Student: How does an antibody grip a site where exposed tyrosines sit among acidic and basic side chains? Rings need covering, yet buried charges need partners. My target is a bacterial DUF3850 domain-containing protein.

Target: MRQHHDLKSIPDHFQPSTEGRKTFEIRKDDRNFQVGDTVTLHEYCYDYYTGRQVSGRISYIDRFAQQEGYVVFALEWIGMWIVQ

Starting antibody Fv: VH: EVQLVESGAEVKKPGASVKVSCKASGYITSDNVIHWVRQAPGQRLEWMGWIDDDDGKTKYSQKFQDRVTITRDTSASTAYMELSSLRSEDTAIYYCARYVPGVKYIGGRRIPEQVVYWGQGTLVTVSS VL: QSALTQPASVSGSPGQSITISCTGTSSDGVKYGAVSWFQQHPGKAPKLMLYDVSKRASGVSSRFSGSKSGNTASLTISGLQAEDEADYYCSSSDNNYRYVFGGGTKLTVL

A model of the two together, with the target as the first chain:
């Protein structure tokens, strides 16, 4: 079953994603990430959202060389939005 | 649903250190930010610092940066605040606050929201 | 770091509206950042009421509203009720993501 995940992204990590330079995330797999799931990153400054967001689809997942419980997943970006 | 339980009250002598824990129960994710805030008797809230549970990055208040250390154990859903070189003016209630990124649905729209859970507070008394 | 400036106390009668101000300096984030408001009853942990200046936290009455103009944020409570009697704190962050609370305002409902 395909799921959608809303994740925070701090500004230093969010900006490269908006630029297409960062196409992956390293996260604790506390949400059972699967290939085909959609993800929205919400830019978050530790106590508030800026309103910027970027969405993508998980295209690949790897656990190689990760700490227990962590995954690296690749994202194909769909688009970027600002919400207020 | 989600509850934060802090460690019990402590009595310390000047010059000692204290380490307060803040354990989350219920389902939480690793993308939370945990803030530590203290309140001396009859005084205002005072921000001490935060830790991002995701990558362990911290930021400290300039007032406390030489004496405070904030850490976390993601596998135990627990954050810690350690304050060293205690003085009598450090007598306060120490709160953890977990800032949880959330989403609410209004009219079929996905709207980002801020949720904040607070621990019950830990009284630290510094006296000789 | 200096606290954000709030009045020490405000009072109102049931049914009235009151406004609590929160003024920062140019070095804090009130002008350029998000502002949150917390309510604290005696002996209790604080509770988030508003975030991002004007957005209400889940479960918070529409009687609570917020705004910002320049370097001053405002919390307005309409239709005052006895349970609104509490301490109210604003908070904001600076450009280095350090946070500061206001000095707090004691609201008395007469």
């Amino acid at each position: 079953m395909r799921q959608h995940h809303d994740l925070k992204s701090i500004p230093d990590h969010f900006q490269p994603s908006t630029e297409g330079r960062k196409t992956f995330e390293i996260r604790k797999d506390d949400r059972n990430f699967q290939v085909g799931d959609t993800v929205t990153l919400h830019e978050y400054c530790y106590d508030y959202y800026t309103g910027r967001q970027v969405s993508g689809r998980i295209s690949y997942i790897d656990r190689f060389a990760q700490q227990e419980g962590y995954v690296v997943f690749a994202l194909e970006w769909i688009g970027m939005w600002i919400v207020q | 649903e989600v509850q934060l339980v802090e460690s019990g009250a402590e009595v310390k002598k000047p010059g000692a250190s204290v380490k307060v824990s803040c354990k989350a129960s219920g389902y939480i994710t690793s993308d939370n930010v945990i803030h530590w805030v203290r309140q001396a008797p009859g005084q205002r809230l005072e921000w001490m610092g935060w830790i991002d549970d995701d990558d362990g990055k911290t930021k400290y208040s300039q007032k406390f940066q030489d004496r405070v250390t904030i850490t976390r154990d993601t596998s135990a859903s627990t954050a810690y605040m350690e304050l060293s070189s205690l003085r009598s003016e450090d007598t306060a209630i120490y709160y953890c606050a977990r800032y949880v990124p959330g989403v609410k649905y209004i009219g079929g729209r996905r709207i980002p929201e801020q949720v904040v859970y607070w621990g019950q507070g830990t009284l630290v008394t510094v006296s000789s | 770091q200096s606290a954000l400036t709030q009045p020490a106390s405000v009072s109102g009668s049931p049914g009235q509206s009151i406004t609590i101000s929160c003024t920062g300096t140019s070095s804090d984030g009130v002008k350029y950042g998000a502002v949150s408001w917390f309510q604290q009853h005696p002996g209790k942990a604080p509770k988030l009421m508003l975030y991002d200046v004007s957005k209400r936290a889940s479960g918070v009455s529409s009687r609570f509203s917020g705004s910002k103009s320049g370097n001053t944020a405002s919390l307005t409570i309409s239709g005052l009720q006895a349970e609104d009697e509490a301490d109210y704190y604003c908070s904001s962050s600076d450009n280095n993501y350090r946070y500061v609370f206001g000095g707090g305002t004691k609201l008395t409902v007469l």

Tutor: We can weigh mutations against the baseline, the best design so far, numbering each chain sequentially. All structures and binding changes here are predictions, not measurements.

Student: What does light-chain Y to L at position 97 do?

Tutor: It is expected to reduce affinity. This CDR-L3 tyrosine rests against target C45 and Y46, and leucine yields no reliable pose, perhaps because it lacks the broad ring.

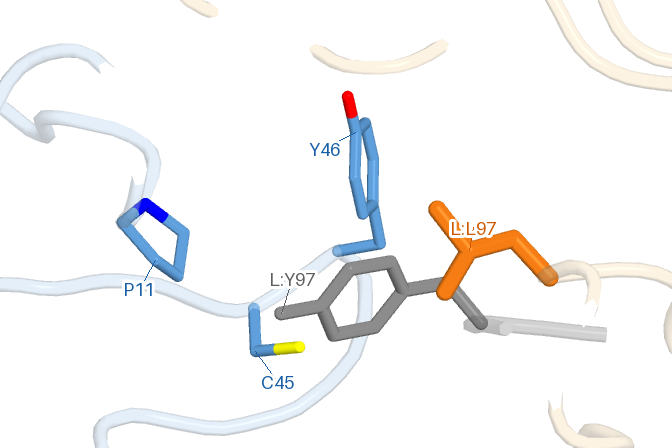
Light-chain Y to L at position 97, with the old side chain gray, the new one orange, and target P11, C45 and Y46 blue. The close-ups each come from a single predicted structure, whose polar contacts are dashed; the text goes by what most predictions agree on, which may be fewer bonds.

Student: And light-chain A to R at position 34, in CDR-L1?

Tutor: That is expected to enhance affinity, and it becomes the baseline. Alanine merely lies against target Y48, whereas arginine also hydrogen-bonds to it, plausibly suiting a ring with a polar tip. The heavy chain gains contacts with target Q53 and V83 too.

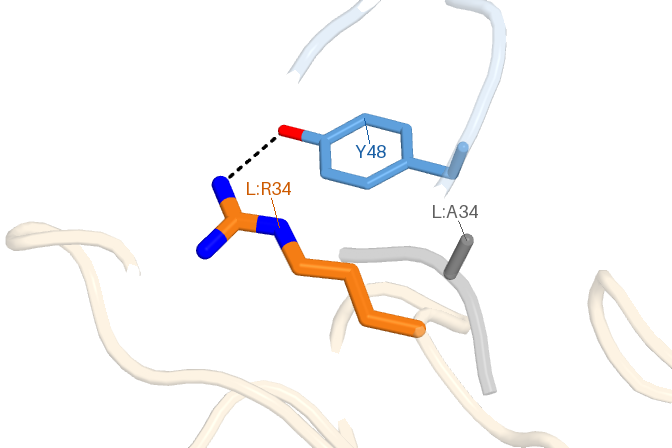
Light-chain A to R at position 34, with target Y48.

Student: What about heavy-chain T to D at position 29, P to D at 101, R to K at 109 and R to Y at 110?

Tutor: Expect a large reduction in affinity. No dependable pose emerges. Tyrosine cannot reproduce heavy-chain R110's salt bridge to target D6, but any of these mutations could be responsible.

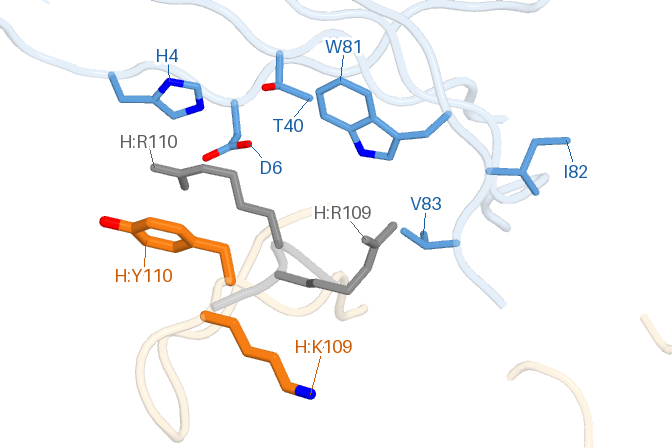
Heavy-chain R to Y at position 110 and R to K at 109, laid onto the earlier pose near target H4, D6, W81 and V83.

Student: Suppose we make light-chain Y to K at position 99.

Tutor: Affinity is expected to be greatly enhanced, so the baseline takes this lysine. In CDR-L3, a ring lying against target D47 gives way to a salt bridge, suggesting that this carboxylate prefers a positive partner. Light-chain S93 also settles against target Y48.

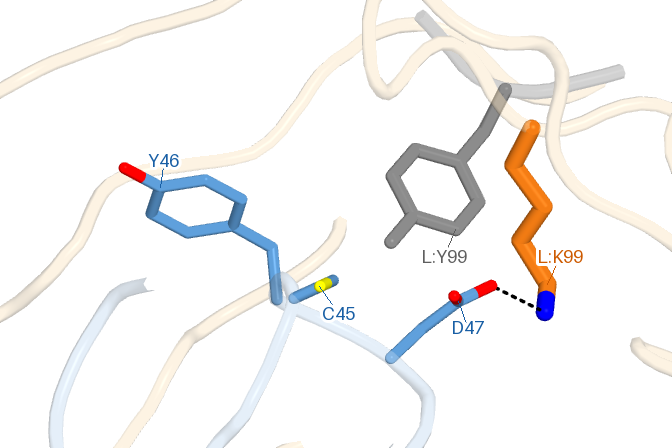
Light-chain Y to K at position 99, with target C45, Y46 and D47.

Student: How does heavy-chain R to M at position 110 fare?

Tutor: The prediction is reduced affinity. This CDR-H3 arginine hydrogen-bonds to target H4, pairs with D6 and bonds to Q53 through its backbone. Methionine only grazes them, so length without charge or hydrogen-bond donors seems insufficient.

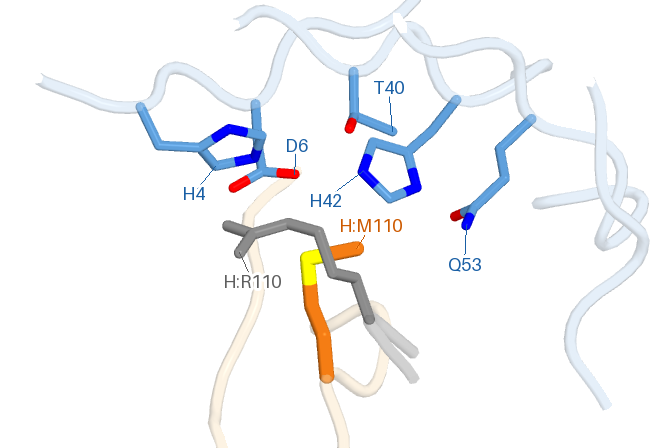
Heavy-chain R to M at position 110, with target H4, D6 and Q53.

Student: Take heavy-chain N to Y at position 32 and R to Q at 110, with light-chain R to K at 34 and Y to E at 97.

Tutor: Together they are expected to reduce affinity sharply. The new tyrosine still only skims target K8, and the lysine preserves the Y48 contacts. Glutamine hydrogen-bonds to target H4 and D6 but forfeits the salt bridge, while glutamate loses C45. Either loss might matter.

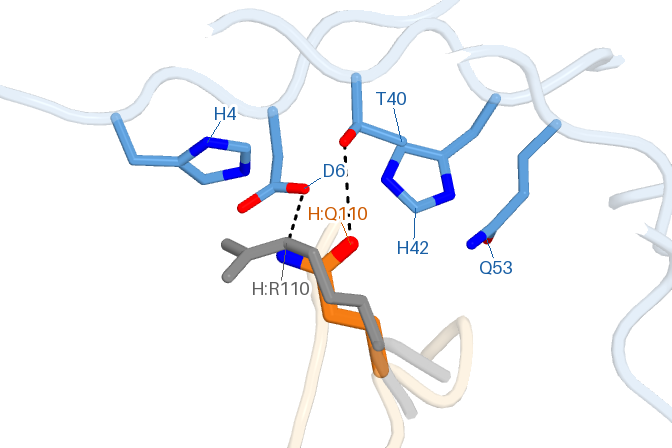
Heavy-chain R to Q at position 110, with target H4, D6 and Q53.

Student: And heavy-chain Y to L at position 27, Y to T at 99 and R to L at 110, plus light-chain D to S at 52?

Tutor: Predicted affinity falls steeply. The replaced heavy-chain residues engage the target's D30 backbone, D47 and D6, respectively, while the light-chain aspartate only brushes Y48 and Y49. Without a trustworthy new pose, the cause stays open.

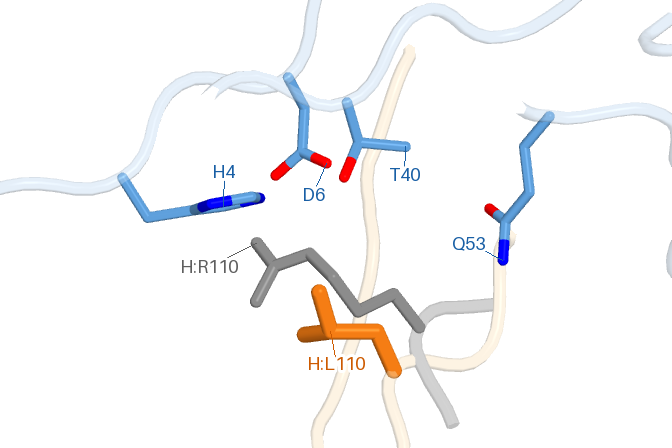
Heavy-chain R to L at position 110, with target H4, D6 and Q53.

Student: What of heavy-chain D to E at position 54, K to A at 57, P to F at 101 and V to K at 103?

Tutor: This design is expected to enhance affinity, and all four mutations enter the baseline. In CDR-H3, phenylalanine covers target D6, H42 and Y49, where proline only grazes Y49. Lysine turns valine's simple contact with target D6 into a salt bridge. Positions 54 and 57, in CDR-H2, make little contact before or after. The CDR-H3 pair looks the likelier source, though neither is isolated.

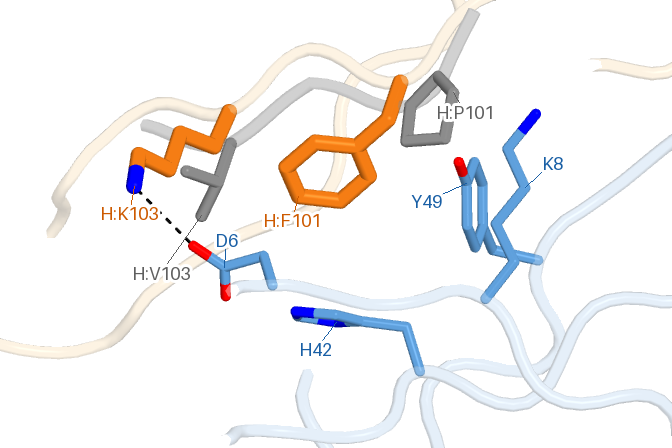
Heavy-chain P to F at position 101 and V to K at 103, with target D6, H42 and Y49.

Student: Consider heavy-chain D to G at position 31, E to Y at 113 and Q to R at 114, with light-chain Y to D at 97.

Tutor: Greatly reduced affinity is the expectation. No pose is convincing. The mutations remove a salt bridge to target R31, a hydrogen bond to Y44 and the ring against C45 and Y46, so blame cannot be apportioned.

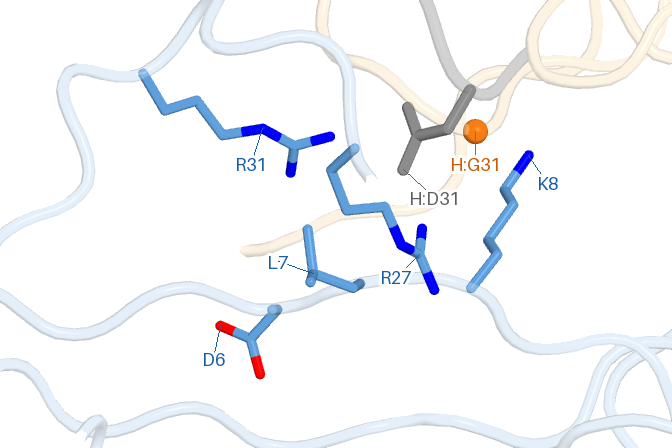
Heavy-chain D to G at position 31, laid onto the earlier pose near target K8, R27 and R31.

Student: How about light-chain R to F at position 34?

Tutor: It is expected to reduce affinity substantially. Phenylalanine cannot supply arginine's hydrogen bond to target Y48, and the pose becomes uncertain. Alanine lacks that bond too yet holds a pose, so the rigid ring may also fit poorly.

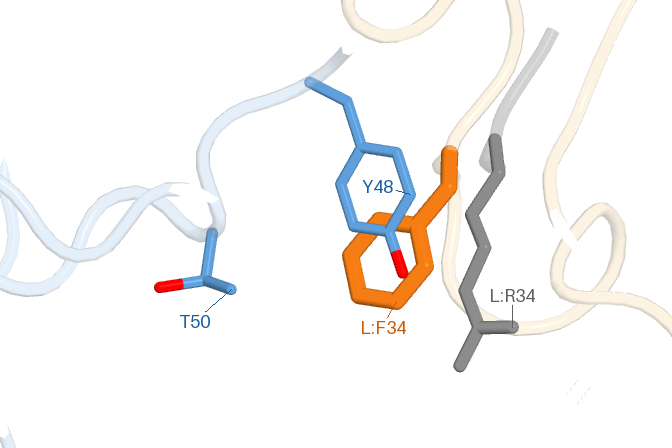
Light-chain R to F at position 34, with target Y48 and T50.

Student: And heavy-chain D to F at position 31?

Tutor: Affinity is expected to drop markedly. This CDR-H1 residue trades its salt bridge with target R31 for packing against R27 and a backbone hydrogen bond to K8. Its neighbors lose contacts with target K28, D30 and R31, so the charge pair may anchor the loop.

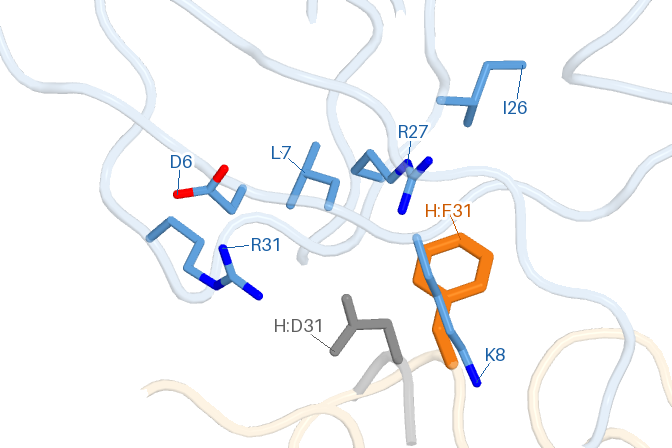
Heavy-chain D to F at position 31, with target K8, R27 and R31.

Student: What follows from heavy-chain D to E at position 52, Y to K at 99 and K to R at 103, with light-chain K to N at 55?

Tutor: A large reduction in affinity is predicted. Glutamate forms a salt bridge with target K8, and the new lysine with D47, but arginine loses D6 and asparagine gives up a faint touch on Q84. The pose moves and CDR-H1 sheds contacts, apparently outweighing the new pairs.

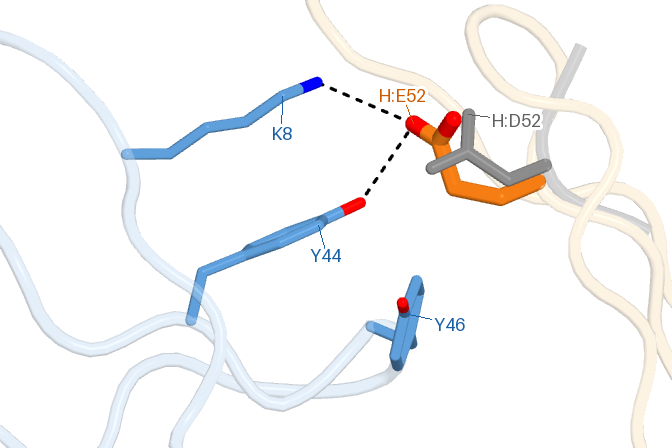
Heavy-chain D to E at position 52, with the old binder laid onto the new pose near target K8, Y44 and Y46.

Student: And heavy-chain D to E at position 52 alone?

Tutor: By itself it is expected to reduce affinity greatly. This CDR-H2 residue keeps its contact with target Y46 and adds a salt bridge to K8, while other heavy-chain contacts with Y44 and V83 disappear. The contacts do not readily explain so large a drop.

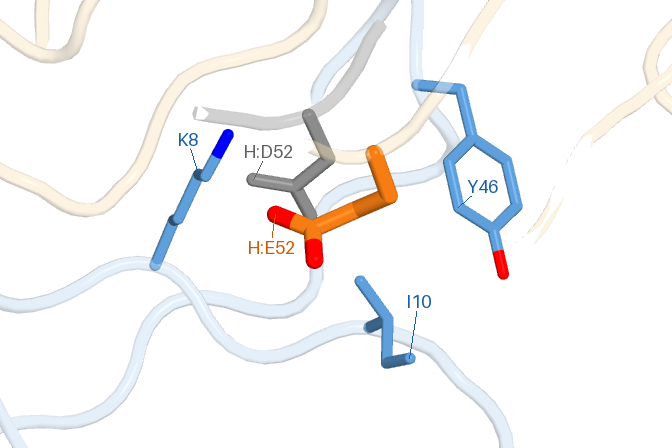
Heavy-chain D to E at position 52, with target K8, I10 and Y46.

Student: What happens with heavy-chain Q to N at position 114?

Tutor: Expected affinity is much lower. Glutamine hydrogen-bonds from CDR-H3 to target Y44, whereas the shorter asparagine meets Y48 and Y49 instead. The binder shifts and CDR-H1 loses contacts, suggesting that glutamine's reach helps set the pose.

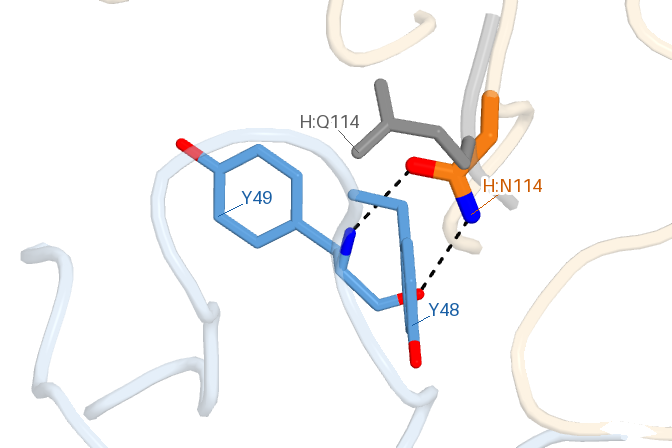
Heavy-chain Q to N at position 114, with the old binder laid onto the new pose near target Y48 and Y49.

Student: What does light-chain Y to L at position 97 do on the present baseline?

Tutor: Here too it is expected to reduce affinity. Leucine keeps target Y46 but loses C45, consistent with the larger ring spanning both. Heavy-chain Y27 also loses its bond to the target's D30 backbone.

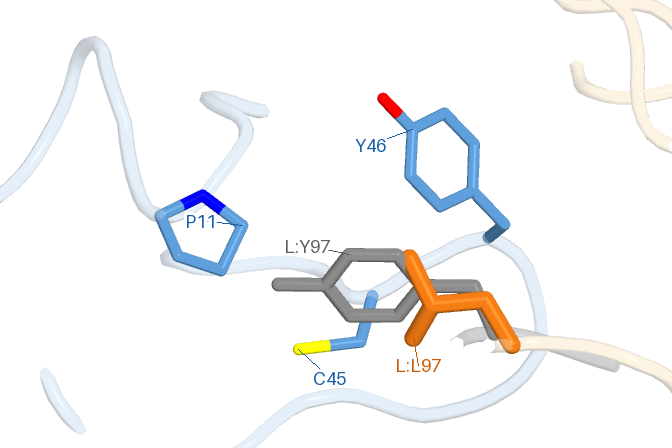
Light-chain Y to L at position 97, with target P11, C45 and Y46.

Student: And heavy-chain V to Y at position 100?

Tutor: Reduced affinity is expected. Valine only brushes target K8, and tyrosine finds no lasting partner. Contacts with target K28, W81 and V83 vanish elsewhere, so the added bulk may disturb CDR-H3 and its surroundings.

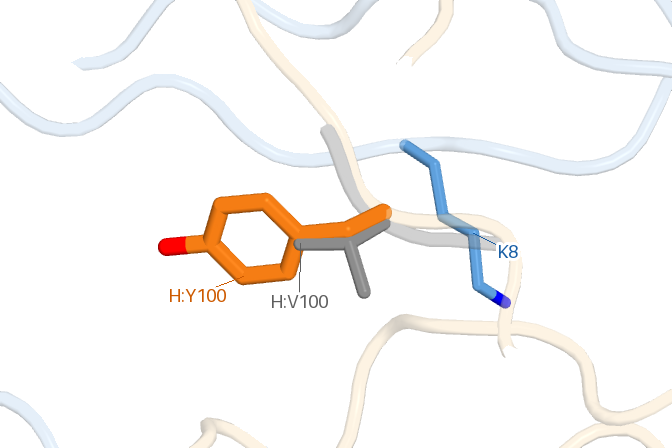
Heavy-chain V to Y at position 100, with target K8.

Student: What about heavy-chain E back to D at position 54?

Tutor: Affinity is expected to stay essentially unchanged, and the baseline keeps glutamate. Both acids merely skirt the target around R27 and Y70, which probably explains the indifference.

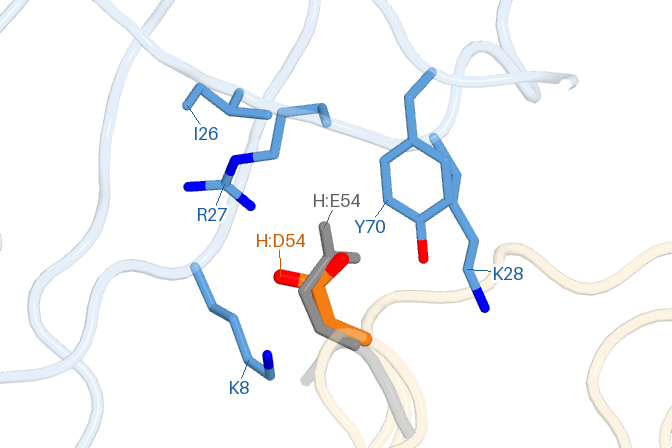
Heavy-chain E to D at position 54, with target K8, R27, K28 and Y70.

Student: Which design comes out best overall?

Tutor: The baseline carrying light-chain R34 and K99 with heavy-chain E54, A57, F101 and K103. Its modelled interface is confident, and its affinity is expected to far exceed the starting design's.

Final design: VH: EVQLVESGAEVKKPGASVKVSCKASGYITSDNVIHWVRQAPGQRLEWMGWIDDEDGATKYSQKFQDRVTITRDTSASTAYMELSSLRSEDTAIYYCARYVFGKKYIGGRRIPEQVVYWGQGTLVTVSS VL: QSALTQPASVSGSPGQSITISCTGTSSDGVKYGRVSWFQQHPGKAPKLMLYDVSKRASGVSSRFSGSKSGNTASLTISGLQAEDEADYYCSSSDNNYRKVFGGGTKLTVL

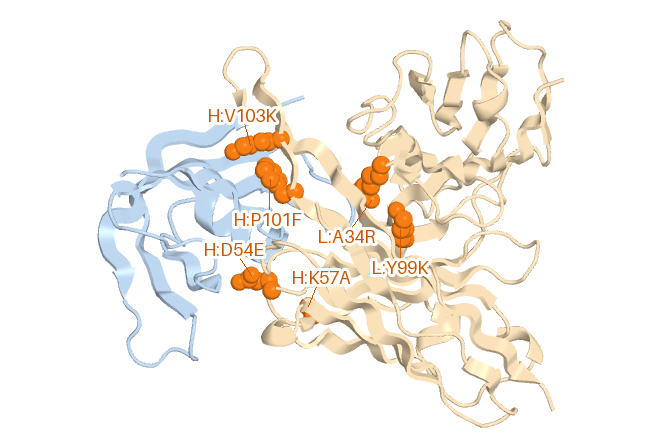
The final complex, with the target pale blue, the binder pale orange and side chains that differ from the start as orange spheres.

Student: So what does this target want from a binder?

Tutor: The predictions favor well-placed opposite charges: light-chain K99 for target D47, heavy-chain R110 for D6, and heavy-chain D31 for R31. Heavy-chain K103 and F101 appear to suit the target's D6, H42 and Y49 patch, though the evidence comes from a combined design.

The target's tyrosine-rich loop favors a ring at light-chain 97 against C45 and Y46, a long hydrogen-bond donor at light-chain 34 for Y48, and glutamine's reach at heavy-chain 114 for Y44.

The predictions discourage neutralizing heavy-chain 110, lengthening the acid at heavy-chain 52, and putting rings at light-chain 34 or heavy-chain 31 and 100. They favor a new salt bridge only where the surrounding interface stays largely intact.